# Minibinder variants against a Streptomyces histidine phosphatase family protein

The target was a histidine phosphatase family protein from Streptomyces.

Target sequence: MVIRHGEKPTSGQSGMDDSGRPDSKSLTARGWERAHALPKLFSPPRAGLARPETVFAAADQGPNAGAHRMRQTVTPLAKDLGLTVDTDFAEGSERRLAQAALTAPGPVLICWEHSRIPAIVAGLGAADTPGTPATWPDRFDLVWVFRRRSGSWSFTQVDQHLLPGDR

Starting binder sequence: NSAAEADLNVDQKELFKKFFELLDYIGKKSPAARKQLDKDPELRIKFYIEFSRVLRRHGLLNKEMTEEDKEAVYKEAFEFLKKEIKKLQ

Structure prediction before any mutation:
Amino acid sequence: MVIRHGEKPTSGQSGMDDSGRPDSKSLTARGWERAHALPKLFSPPRAGLARPETVFAAADQGPNAGAHRMRQTVTPLAKDLGLTVDTDFAEGSERRLAQAALTAPGPVLICWEHSRIPAIVAGLGAADTPGTPATWPDRFDLVWVFRRRSGSWSFTQVDQHLLPGDR
Amino acid sequence: NSAAEADLNVDQKELFKKFFELLDYIGKKSPAARKQLDKDPELRIKFYIEFSRVLRRHGLLNKEMTEEDKEAVYKEAFEFLKKEIKKLQ
Repeated sequence: MVIRHGEKPTSGQSGMDDSGRPDSKSLTARGWERAHALPKLFSPPRAGLARPETVFAAADQGPNAGAHRMRQTVTPLAKDLGLTVDTDFAEGSERRLAQAALTAPGPVLICWEHSRIPAIVAGLGAADTPGTPATWPDRFDLVWVFRRRSGSWSFTQVDQHLLPGDR
Repeated sequence: NSAAEADLNVDQKELFKKFFELLDYIGKKSPAARKQLDKDPELRIKFYIEFSRVLRRHGLLNKEMTEEDKEAVYKEAFEFLKKEIKKLQ
């Protein structure tokens, strides 16, 4: 399962970091509300979803680290599930992330930067799966679900329906 | 849905300004509650979320607050905060 990070601030604006301070690389109030609502989606899981046993988010520390929003989005969920967020892979390492996801205890949830999600799908060997969009839409309220059965992939898109204004 | 559109287009700088004014109110009403907020980042984030939700319920996410608005909003937010602090004890 793959999700985008929660809502980010517009250019020149700030979200709130983990210390409760303004930060342009962190989630907005709405983004944090989504992060805290994610347990409703996965614990217990809705129809078409599964309870994650492994959670990845793009690294926000070290070289090639991006924004904090990916880790922030899944941190409340991971805490609810008794899991640690795996941040060993940064944006640009999607092939390695995908290989780790294929061998991780499943089901797997990946929270990523939306423009790089197609690289994850390719790394899974799922790029040609029927019904898979070429790019992630400009939305924060989706889940992409990839299931592998007998060496073949299937795809479904699930709407989160967590917050007012979700589609 | 104009309420949902307002939520998506919130001026984050103004939201922070309103939030810092709320924190000043909390500090005057209950120095102990303000101290708890200052030392507990998770509580601060939960409070920020709830404040945004209170503003949404009052239609104030993108509007200036009158003094009457502030009274209603601050009371509602403070009641939430007191409940959250009690859970921690």

All structures and binding effects were computed rather than measured, and may be mistaken.

Round 1. Lys13Asp and Phe16Asn, both in binder helix 2, together gave a far better predicted binder. Lys13 had hydrogen-bonded through its backbone to target Gln13, whereas Asp13 rested against that residue and bonded to the backbone of target Ser14. Phe16 had covered target Ser14, Gly15, Met16 and Pro22; Asn16 still touched Met16 and formed hydrogen bonds to the Ser14 and Gly15 backbone. Binder Gln12 also gained a bond to the target Ala29 backbone. Short polar side chains appeared to suit the exposed backbone of the target's Ser14 loop, although this round did not separate the mutations. The double mutant became the parent.

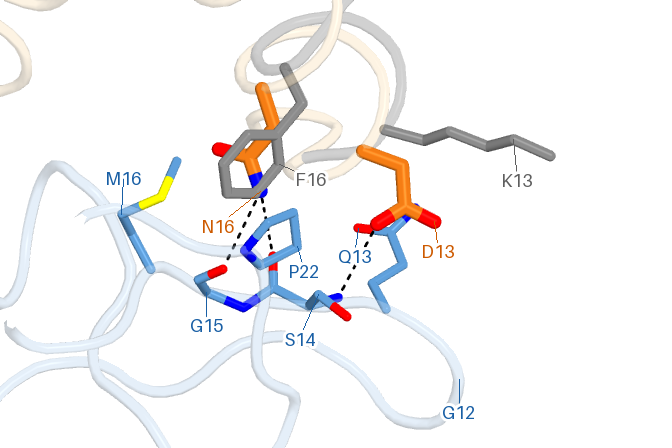
Lys13Asp and Phe16Asn beside target Gly12 to Met16 and Pro22, with old side chains gray, new ones orange and target residues blue. Each close-up shows one of several predicted models, with close polar atoms joined by dashes; the text counts only contacts that most of the models share.

Round 2. Ala4Glu in helix 1, combined with Asp13Glu, scored below the parent. Ala4 had only grazed target Gly165, and Glu4 found no lasting partner. Glu13 kept the aspartate's contacts with target Gln13 and Ser14, so the contacts did not explain the decline.

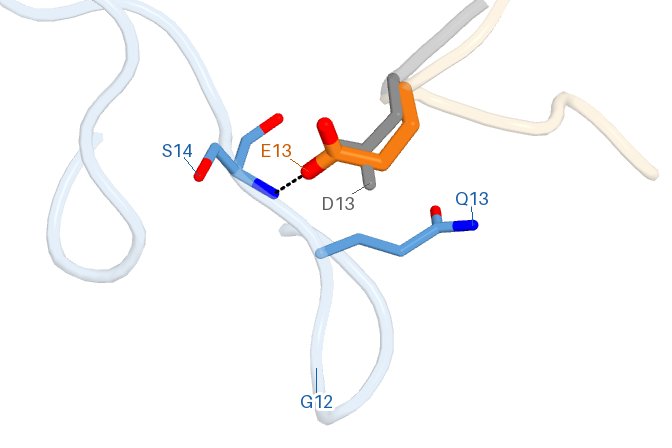
Asp13Glu beside target Gly12, Gln13 and Ser14.

Round 3. Gln12Glu in helix 2 and Tyr48Trp in helix 4 were jointly predicted to be strongly deleterious. In the parent, Gln12 lay against target Thr28 and hydrogen-bonded to the Ala29 backbone, while Tyr48 sat among target Met16, Ala29 and Trp32. The variant could not be placed reliably on the target. Losing the amide donor or crowding in a larger ring might have been responsible.

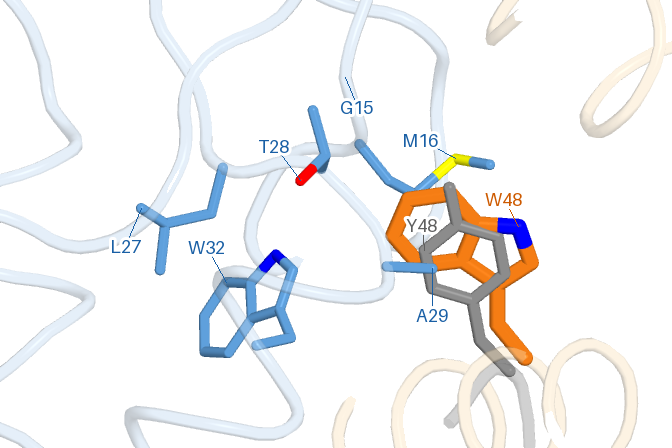
Tyr48Trp among target Met16, Thr28, Ala29 and Trp32.

Round 4. Pairing Gln12Glu with Asn16Tyr produced a much poorer predicted binder. Again no trustworthy bound arrangement emerged. Both mutations removed amides suited to bonding with target backbone, at Ala29 for binder Gln12 and at Ser14 and Gly15 for Asn16, so either could have contributed.

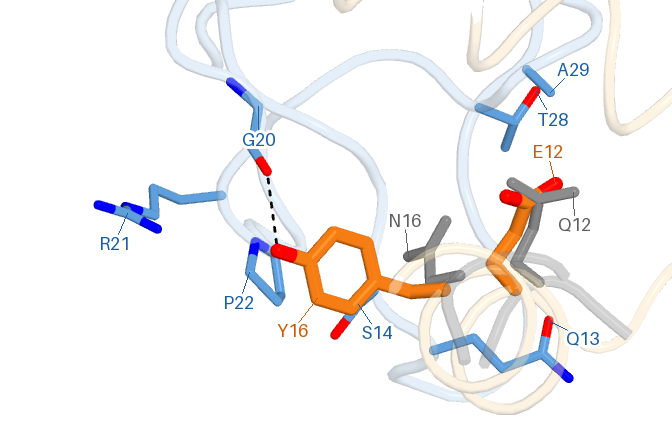
Gln12Glu and Asn16Tyr near target Gln13, Ser14, Pro22, Thr28 and Ala29.

Round 5. Pro41Lys, in helix 4, was predicted to be neutral. The proline had brushed target Asp18 and Ser19, and the lysine leaned more fully on Ser19. Extra contact at this edge of the site seemed to count for little, and the parent was kept.

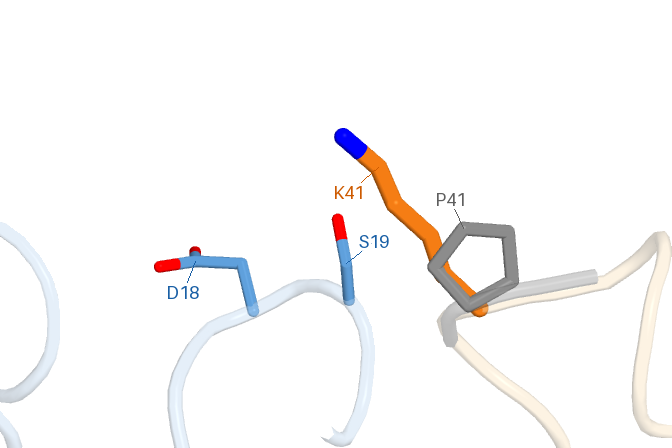
Pro41Lys beside target Asp18 and Ser19.

Round 6. With Arg56Tyr in helix 4, the design was expected to be a much weaker binder. Arg56 had formed a salt bridge with target Glu33 and touched Pro164, despite the nearby positive charge of target Arg30. The tyrosine held no steady contact, and binder Gln12 lost its bond to target Ala29. The arginine's contacts probably outweighed any repulsion.

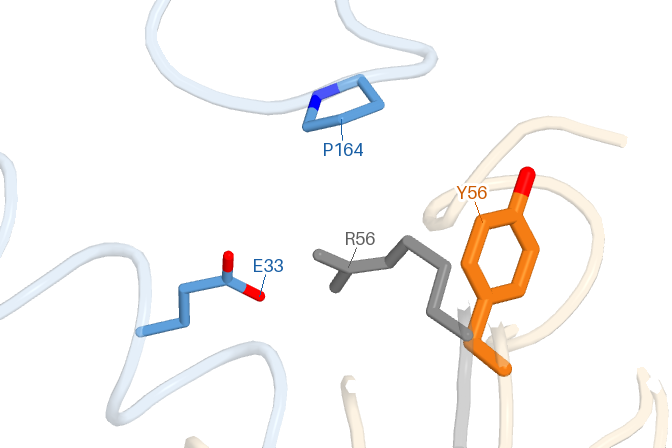
Arg56Tyr near target Glu33 and Pro164.

Round 7. Asp13Ala scored far below the parent. Alanine scarcely reached target Gln13 and lost the hydrogen bond to the Ser14 backbone. New contact between binder Gln12 and target Gln13 did not compensate. This single mutation suggested that the aspartate's carboxylate helped anchor helix 2 to the loop.

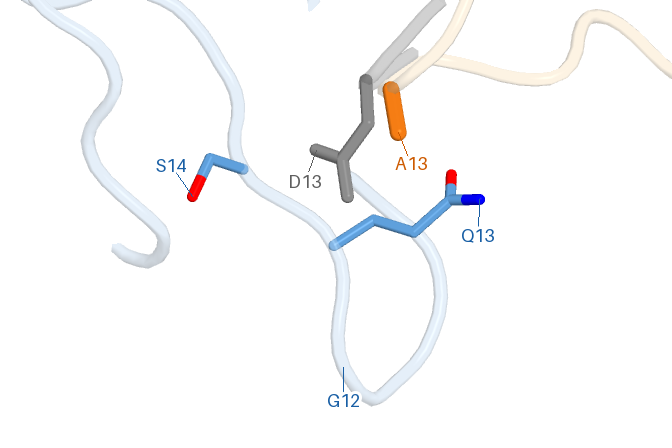
Asp13Ala beside target Gly12, Gln13 and Ser14.

Round 8. Phe19Tyr in helix 2 with Glu42Gln in helix 4 scored about level with the parent and was not carried forward. Tyr19 made fuller contact with target Met16 than the phenylalanine had, while Gln42 replaced a salt bridge to target Lys79 with a hydrogen bond. Both changes may have been harmless, or a gain may have offset a loss.

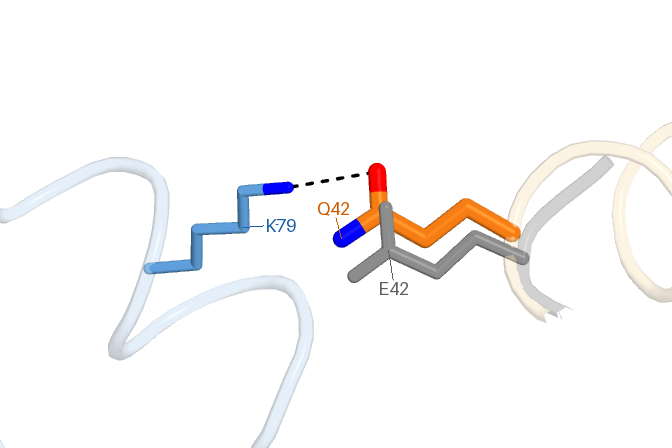
Glu42Gln beside target Lys79.

Round 9. The combination of Asp7Ala in helix 1 and Asn16Gly was predicted to be highly deleterious. It removed the side chains that had formed a salt bridge with target Arg30 and hydrogen bonds with target Ser14 and Gly15, and the modelled placement was unreliable. Glycine may also have loosened helix 2, but the two mutations' effects could not be separated.

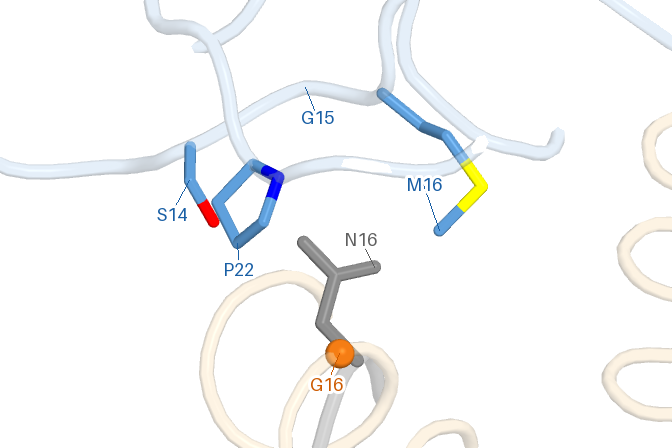
Asn16Gly near target Ser14, Gly15, Met16 and Pro22.

Round 10. Asn16Leu with Pro41Lys made a far poorer predicted binder. Lys41 touched target Ser19 as it had when neutral on its own, which pointed to the leucine. Leu16 lay against target Ser14, Met16 and Pro22 without the asparagine's hydrogen bonds. Binder Phe20 also lost contact with target Met16, and binder Tyr48 with target Trp32. Since leucine and asparagine are similar in size, polarity was probably what this position needed.

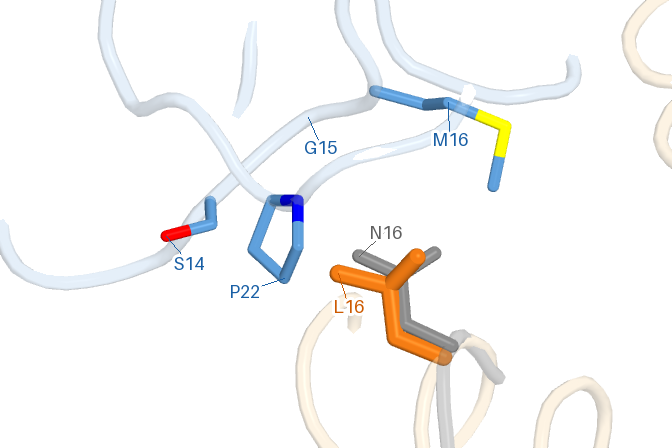
Asn16Leu near target Ser14, Gly15, Met16 and Pro22.

Round 11. His58Arg, in helix 4, left predicted binding essentially unchanged. Neither residue engaged the target consistently, so the added charge presumably had nothing to act on. His58 was retained.

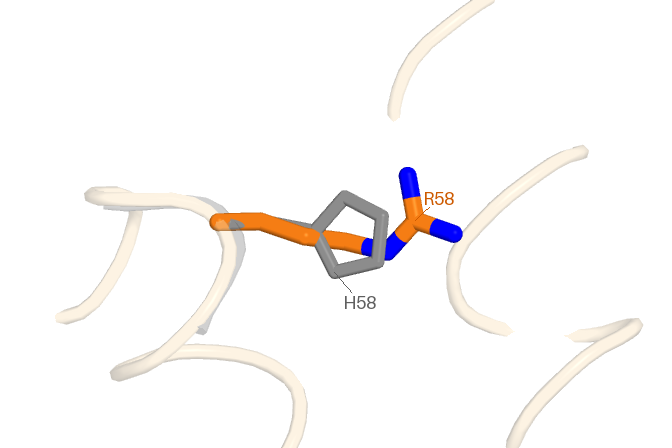
His58Arg, with no target residue close enough to draw.

Round 12. Phe20Val, in helix 2, was expected to give a weaker binder. The phenylalanine ring had rested on target Met16 and Pro22, whereas valine made no lasting contact. It was probably too short to reach this hydrophobic patch.

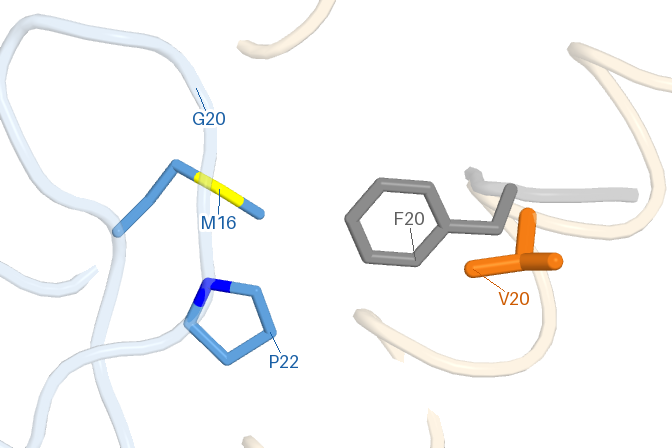
Phe20Val near target Met16, Gly20 and Pro22.

Round 13. The Tyr48Leu variant scored below the parent. Leucine preserved contact with target Met16 and Ala29 but lost Trp32, and a new contact between binder Ile45 and target Asp18 did not make up the difference. The longer, flat tyrosine seemed better able to span the target's loop and helix.

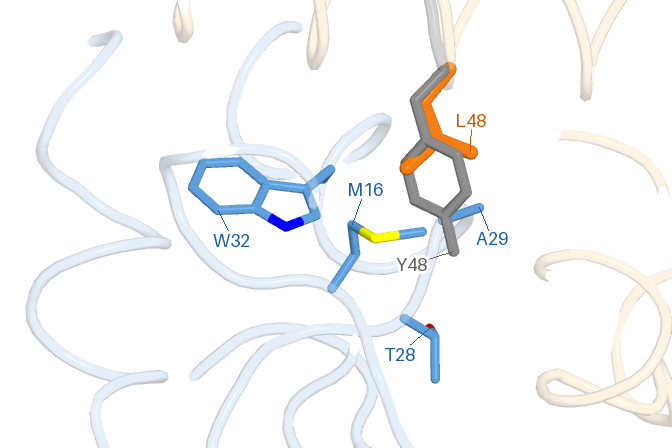
Tyr48Leu among target Met16, Thr28, Ala29 and Trp32.

Round 14. For Phe78Tyr, in helix 5, the prediction was neutral. Neither ring made steady contact with the target, consistent with a position outside the interface. The parent stayed as it was.

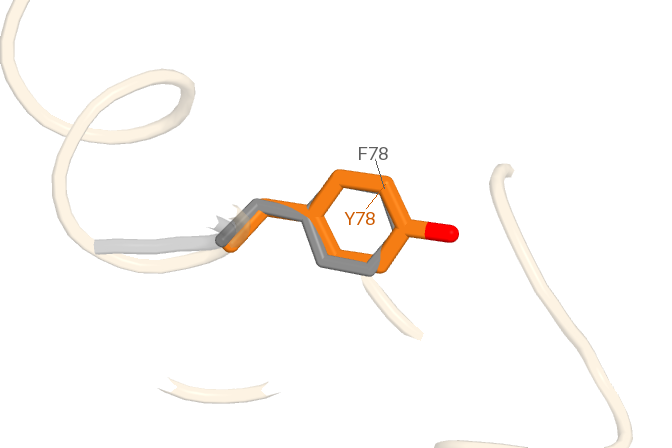
Phe78Tyr, with no target residue near enough to show.

Round 15. Asp13Arg was predicted to be strongly deleterious. Arginine bonded to the backbone of target Gly12 but gave up the aspartate's contacts with target Gln13 and Ser14. As with alanine, losing the Ser14 bond was a likely cause, and a bond elsewhere on the loop was apparently no substitute.

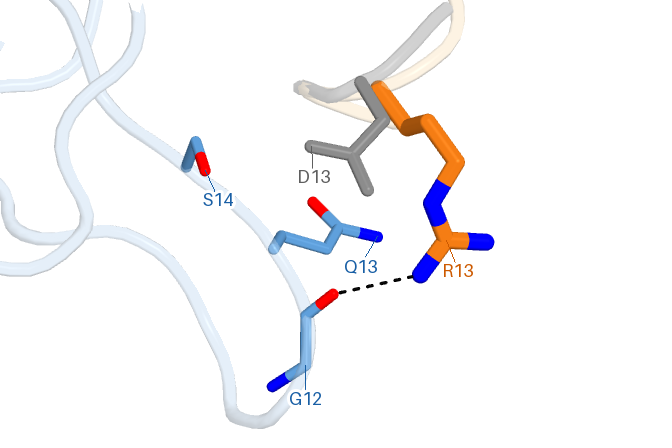
Asp13Arg beside target Gly12, Gln13 and Ser14.

Round 16. Arg44Lys, in helix 4, scored above the parent. Arginine had hydrogen-bonded to the backbone of target Ser19 and lain against Gly20, while lysine kept only the Gly20 contact. The charge was unchanged and a bond was lost, so the contacts did not account for the gain. This variant became the parent.

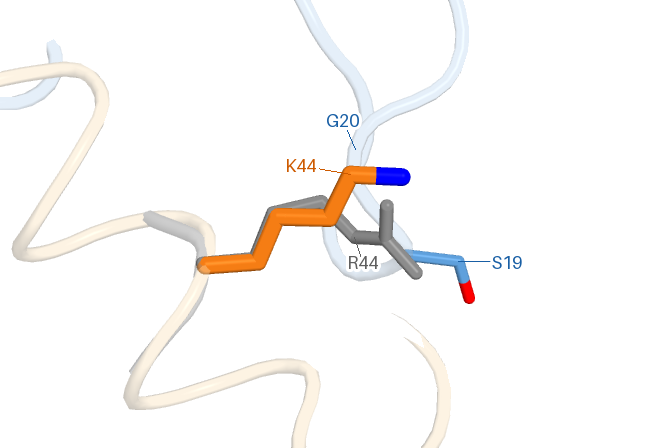
Arg44Lys beside target Ser19 and Gly20.

Round 17. Gln12Ile yielded a poorer predicted binder than the new parent. Isoleucine kept the main-chain bond to target Gln13 and the contact with Thr28, and added packing against target Pro9 and Gln13. However, binder Asn16 lost its bond to target Gly15. The branched, nonpolar side chain may have disturbed the neighbouring hydrogen bonds.

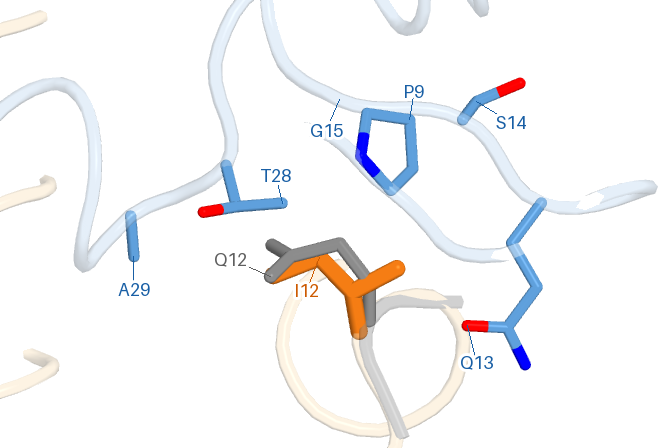
Gln12Ile near target Pro9, Gln13, Gly15, Thr28 and Ala29.

Round 18. Ser52Phe, in helix 4, was predicted to be beneficial. Serine had hardly reached target Ala29, whereas phenylalanine lay across Ala29, Arg30 and Glu33 on the target helix. The ring probably filled unused space, covering the alanine and the nonpolar stems of the two charged side chains. The mutation was kept.

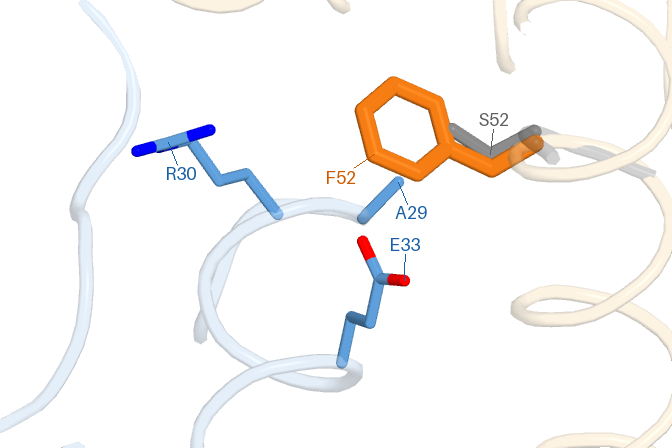
Ser52Phe beside target Ala29, Arg30 and Glu33.

The best design came from round 18 and carried Lys13Asp, Phe16Asn, Arg44Lys and Ser52Phe. It was a far better predicted binder than the start, with a confidently modelled interface.

Final binder sequence: NSAAEADLNVDQDELNKKFFELLDYIGKKSPAARKQLDKDPELKIKFYIEFFRVLRRHGLLNKEMTEEDKEAVYKEAFEFLKKEIKKLQ

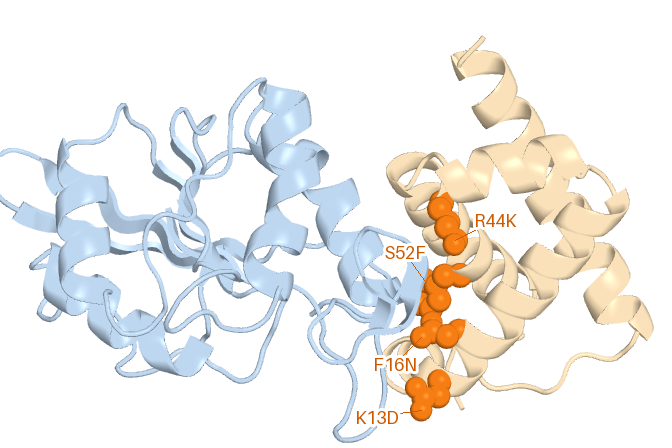
The final complex, with the target pale blue, the binder pale orange and side chains that differ from the start as orange spheres.

Overall, the predictions favored polar side chains where binder helix 2 met target backbone: Gln12 near Ala29, Asp13 at Ser14, and Asn16 at Ser14 and Gly15. Beside these they favored aromatic packing, with binder Phe20 on target Met16 and Pro22, Tyr48 spanning target Met16, Ala29 and Trp32, and Phe52 across the target helix. Binder Arg56, paired with target Glu33, was much preferred to tyrosine, and lysine was preferred to arginine at position 44. Binder Ile45, Ile49 and Arg53 also contacted the target helix but were never varied.

The changes to avoid, by these predictions, were alanine or arginine at binder position 13, nonpolar replacements for the amides at 12 and 16, smaller aliphatic residues at 20 and 48, and loss of the salt bridge at 56. The substitutions tried at 41, 58 and 78, and at 19 and 42 together, made little predicted difference.